Client: The target is an archaeal PaREP1/PaREP8 family protein from Thermoprotei: MYLRLPPRIKVLEALGAIADGRVSVVGEGRCEVMSSEGDKTYTVVVGGGYAYSDDNGTIHRGYVGYPIIACLMAEGKLPVDKELAEKLRGIPWKRLNERYKRYEEVLHHIYAERVIEKGRAEAYIAEVLREVEKMRLRFRKQV

The starting antibody Fv is: VH: QVQLQESGPGLVAPSQSLSITCTVSGFSLTKAPVNWVRQPPGKGLEWLGMINLLGLTYYNSALKSRLSISKDNSKSQVFLKMNSLHTDDTARYYCARERLRYFDYWGQGTTLTVSS VL: DIVLTQSPASLSASVGETVTITCRASGNVYRLLAWYQQKQGKSPQLLVYYASKLADGVPSRFSGSGSGTQYSLKINSLQPEDFGSYYCQHSYDYPFTFGGGTKLEIK

Where does it sit?

Consultant: VH covers the target's stretch from Ile18 to Val25, the strand bearing Glu32 and Met34, and a patch around Val80. VL reaches Gly38, Asp39, Arg89 and Arg95. Numbering is sequential along each chain; binder residues carry VH or VL, and the rest are the target's. All structures and binding effects here come from computation, not measurement.

Client: What does VL Y30D+Y94H do?

Consultant: It is predicted to be neutral, so the start remains the incumbent, our best design so far. VL Asp30 gives up tyrosine's hydrogen bond to Arg95, and VL His94 loses hold of Arg89. A new hydrogen bond from VH Tyr58 to Arg89 may compensate.

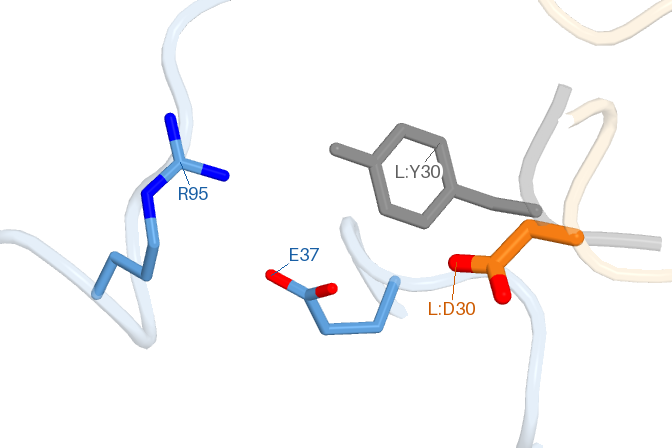
VL Y30D, with the old side chain gray, the new one orange, and target Glu37 and Arg95 blue. Here and below, any dashes link polar atoms that lie close in one sampled model; the text counts only contacts that most of the models share.

Client: And VH R99Y?

Consultant: That candidate comes out far behind in the prediction. VH Arg99 forms a salt bridge with Glu32, whereas the tyrosine cannot be placed reliably. Losing the charge pair is a likely cause.

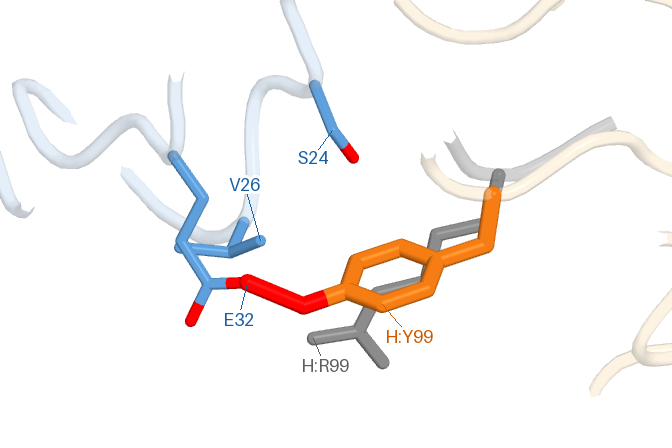
VH R99Y with target Ser24, Val26 and Glu32.

Client: What about VH L100F, next along CDR-H3?

Consultant: It is predicted to weaken binding greatly. The leucine nestles against Arg22, Val23, Ser24, Glu32 and Met34. Phenylalanine's position is uncertain; its larger, rigid ring may not fit there.

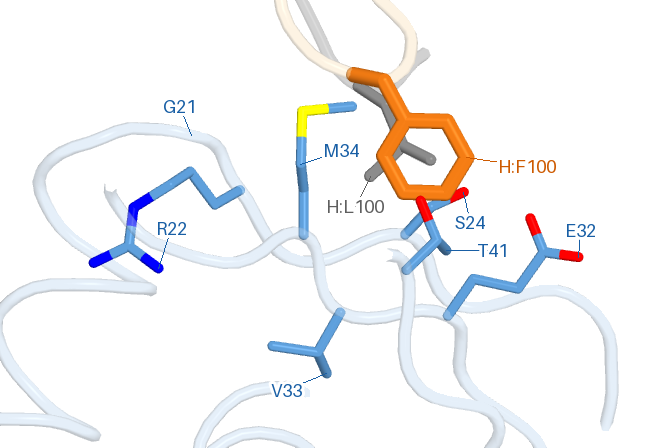
VH L100F with target Arg22, Ser24, Glu32 and Met34.

Client: How does VH Y102R fare?

Consultant: It comes out ahead in the prediction and becomes the incumbent. Neither side chain at this CDR-H3 position touches the target consistently, so direct contacts don't explain the gain.

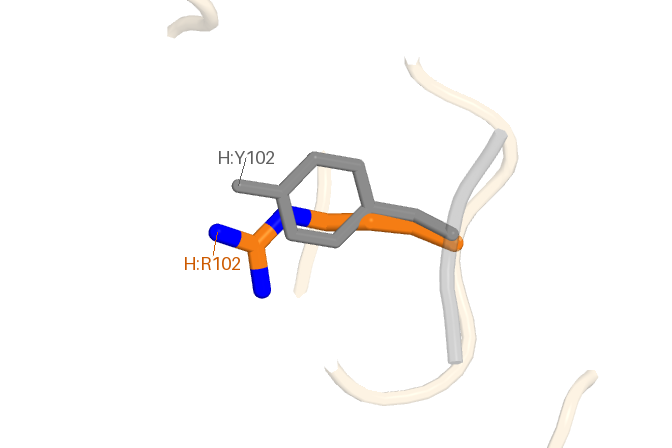
VH Y102R, with no target residue near enough to draw.

Client: And VL Y50S?

Consultant: The mutation is predicted to be tolerated, without displacing the incumbent. Serine loses the CDR-L2 tyrosine's contacts with Gly38 and Asp39, suggesting these are dispensable, though contacts also shift elsewhere.

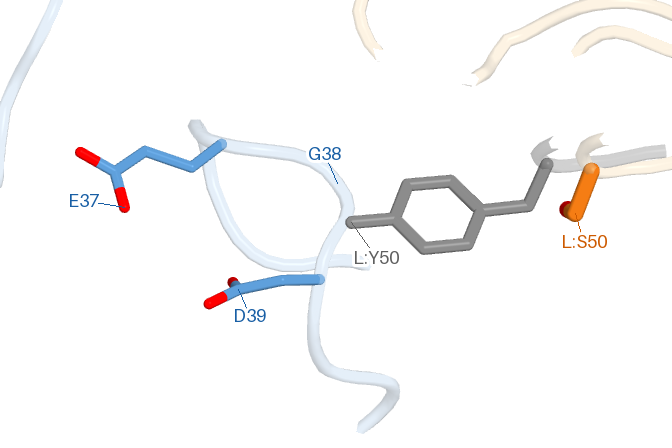
VL Y50S with target Glu37, Gly38 and Asp39.

Client: What happens with VH N52D + VL L32I?

Consultant: Together they are predicted to impair binding. VH Asp52, like the asparagine, only grazes Ala19, while VL Ile32 loses leucine's contact with Met34. The incumbent's salt bridge from VH Arg101 to Asp20 also disappears. Lost hydrophobic packing or the added charge could be responsible.

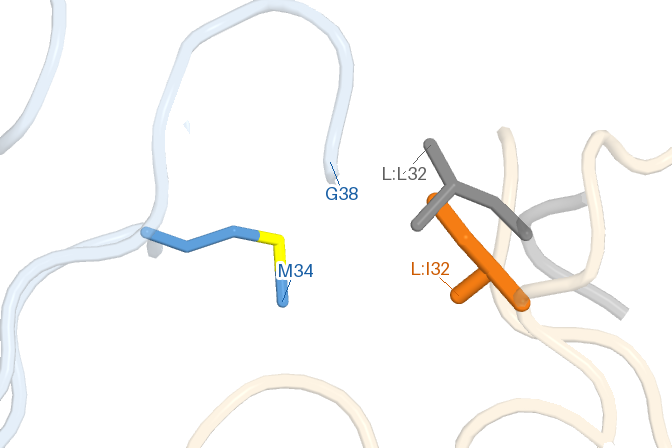
VL L32I with target Met34 and Gly38.

Client: What about VL D93N, in CDR-L3?

Consultant: It is predicted to be neutral, and the incumbent stays. Asparagine drops the salt bridge to Arg89, while VH Tyr58 gains a hydrogen bond to Ala19's backbone. The bridge seems to be replaceable.

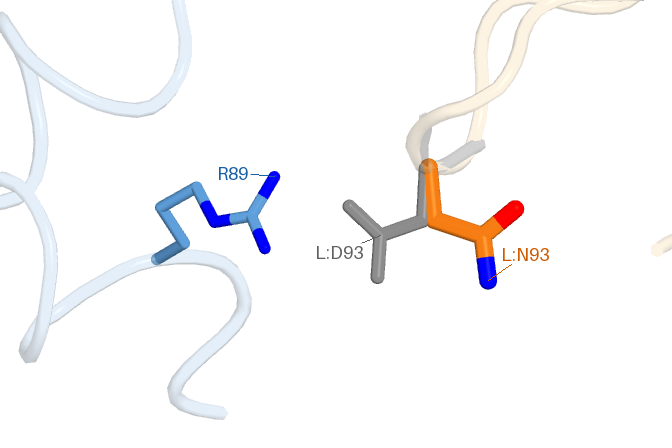
VL D93N with target Arg89.

Client: And VH R101L + VL Y30V?

Consultant: This pair is predicted to be severely damaging. VH Leu101 touches Gly21 and Met34 but loses arginine's salt bridge to Asp20 and hydrogen bond to its backbone. VL Val30 loses Arg95. An earlier candidate tolerates that loss, so I suspect the VH mutation, though it isn't isolated.

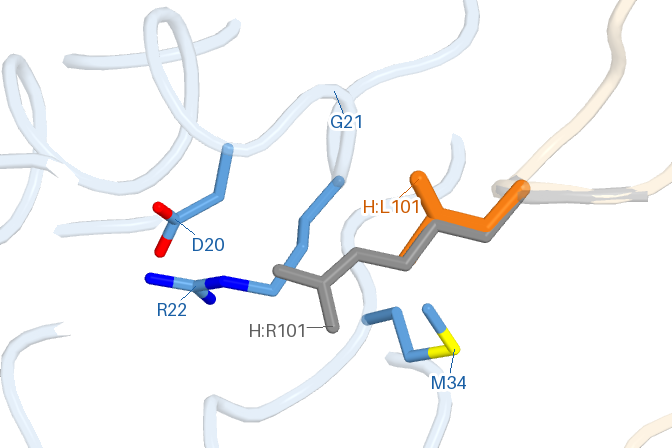
VH R101L with target Asp20, Gly21, Arg22 and Met34.

Client: How about VH L56F+R101K?

Consultant: The candidate is predicted to strengthen binding, and both mutations join the incumbent. In CDR-H2, VH Phe56 meets Val80, Lys82 and Ala85, where leucine meets Lys82 and Glu86. VH Lys101 keeps the hydrogen bond to Asp20's backbone, shedding both the salt bridge and a close approach to positively charged Arg22. Better nonpolar coverage and less repulsion may each help.

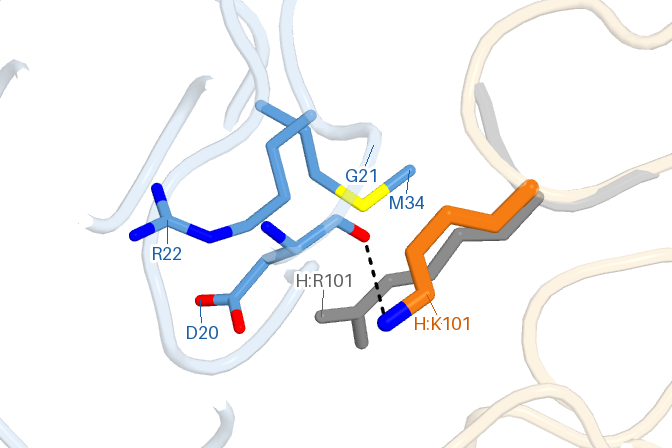
VH R101K with target Asp20, Gly21, Arg22 and Met34.

Client: What does VH K101S do?

Consultant: In the prediction, it falls far behind. Serine has no dependable placement, and is probably too short to reach Asp20's backbone as lysine does.

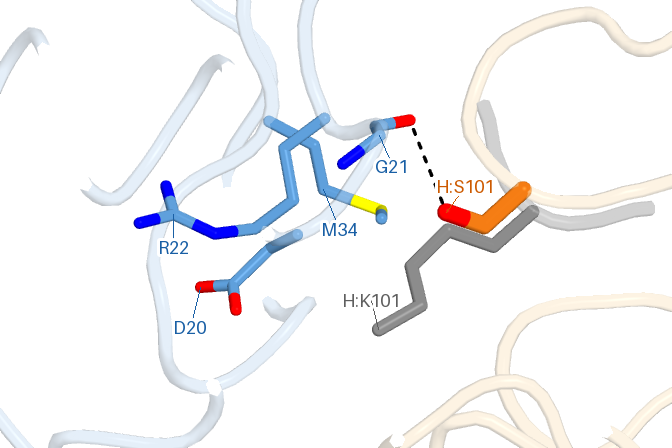
VH K101S with target Asp20, Gly21, Arg22 and Met34.

Client: And VH K101R?

Consultant: Restoring arginine is predicted to be deleterious, so lysine stays. Arginine still bonds to Asp20's backbone and adds contact with Met34, while VH Phe56 trades Ala85 for Glu86. This isolates a preference for lysine in this background, though the contacts give no clear reason.

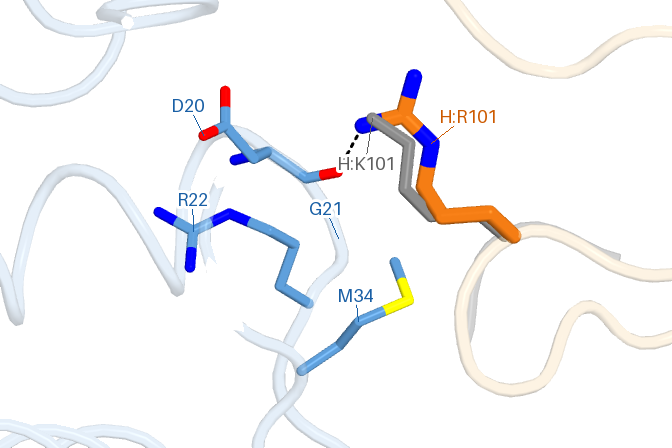
VH K101R with target Asp20, Gly21, Arg22 and Met34.

Client: What about VL D93Y?

Consultant: It is predicted to be beneficial and is carried forward. Tyrosine exchanges the Arg89 salt bridge for contact with Gly90, whose lack of a side chain may let a ring lie close. Elsewhere, VL Tyr94 gains contact with Asp20, VH Lys101 reaches Met34, and VL Tyr50 hydrogen-bonds to Asp39's backbone, so the benefit may be spread out.

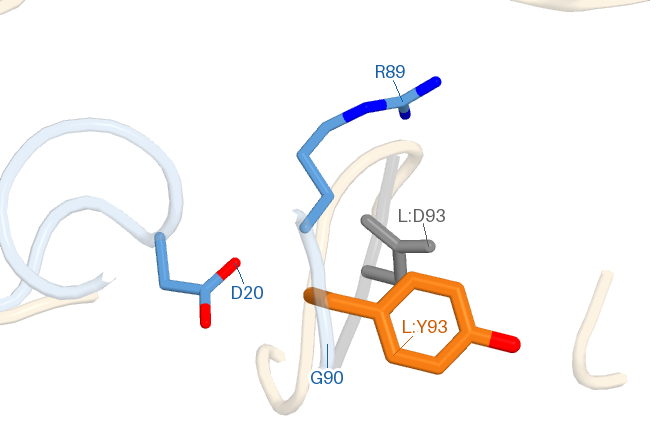
VL D93Y with target Asp20, Arg89 and Gly90.

Client: How does VL Y30F compare?

Consultant: It comes out level in the prediction, and the incumbent keeps tyrosine. Either ring in CDR-L1 rests against Glu37 and Arg95. The hydroxyl's hydrogen bond to Arg95 is lost, apparently at little cost.

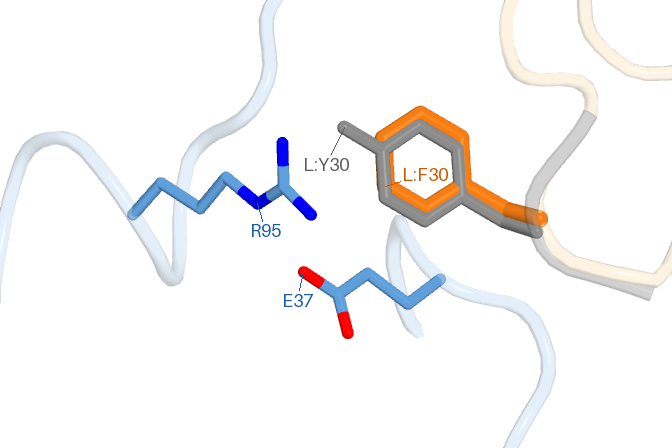
VL Y30F with target Glu37 and Arg95.

Client: And VL Y94E?

Consultant: This mutation is predicted to weaken binding. Tyrosine lies against Asp20 and makes a backbone hydrogen bond to Arg89. Glutamate replaces those with a salt bridge to Arg89, and VL Leu32 loses Met34. The bridge may not repay the lost packing, especially with an acid near Asp20.

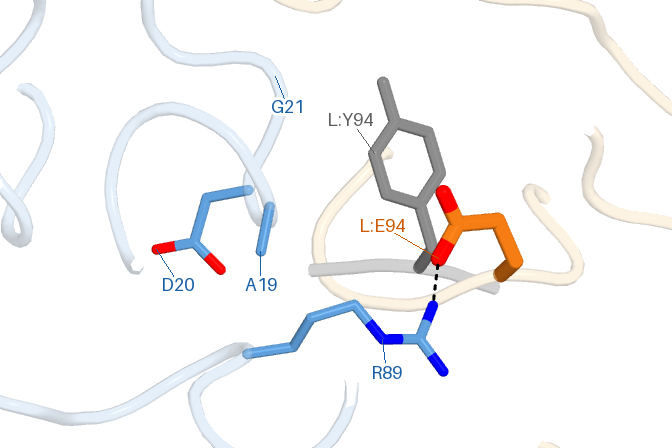
VL Y94E with target Ala19, Asp20, Gly21 and Arg89.

Client: What about VH K31Y+L53E?

Consultant: The pair is predicted to impair binding severely. VH Tyr31 touches Val25 just as lysine does. VH Leu53 skims Val25 and Ala74, and its replacement skims Val23 and Ala74. Such small changes explain little; a charge beside nonpolar residues may be costly, but neither mutation is tested alone.

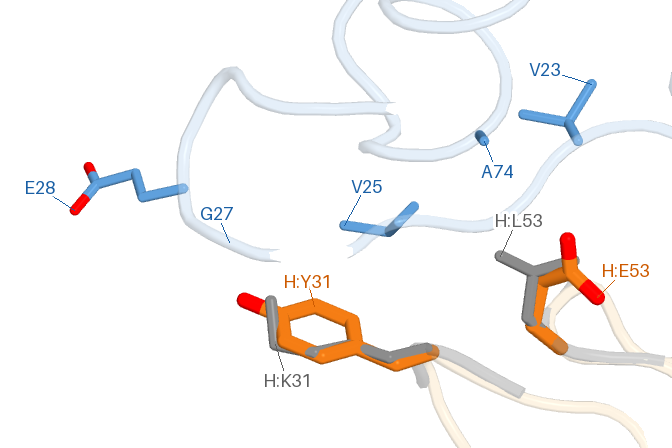
VH K31Y+L53E with target Val23, Val25, Gly27, Glu28 and Ala74.

Client: Which design is best overall?

Consultant: The one carrying VH L56F+R101K+Y102R and VL D93Y, which comes out far ahead of the start in the prediction, with a confidently modelled interface: VH: QVQLQESGPGLVAPSQSLSITCTVSGFSLTKAPVNWVRQPPGKGLEWLGMINLLGFTYYNSALKSRLSISKDNSKSQVFLKMNSLHTDDTARYYCARERLKRFDYWGQGTTLTVSS VL: DIVLTQSPASLSASVGETVTITCRASGNVYRLLAWYQQKQGKSPQLLVYYASKLADGVPSRFSGSGSGTQYSLKINSLQPEDFGSYYCQHSYYYPFTFGGGTKLEIK

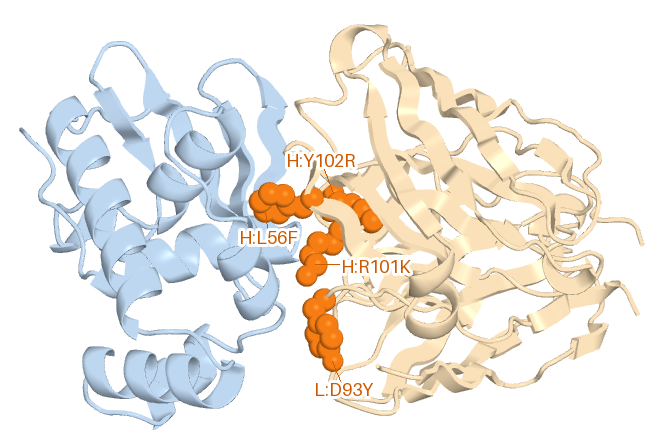
The whole final complex, target pale blue and binder pale orange, with side chains that differ from the start as orange spheres.

Client: So what does this target want from a binder?

Consultant: The predictions favor a CDR-H3 with VH Arg99 pairing with Glu32, VH Leu100 fitting against Ser24, Glu32 and Met34, and VH Lys101 reaching Asp20's backbone. They also prefer VH Arg102, for unclear reasons.

Around that core, they favor aromatic side chains in CDR-L3: VL Tyr93 against Gly90 and VL Tyr94 against Asp20. The best model also has hydrophobic VH Leu54 and VH Phe56 over Ile18 and Val80, and VL Leu32 on Met34, though their separate contributions are unknown. VL positions 30 and 50 appear more forgiving.

The predictions argue against tyrosine at VH 99, phenylalanine at VH 100, serine or arginine in place of VH Lys101, and glutamate at VL 94, even with its salt bridge. Leucine at VH 101 and acids at VH 52 and 53 are also suspect, but only on the evidence of paired mutations.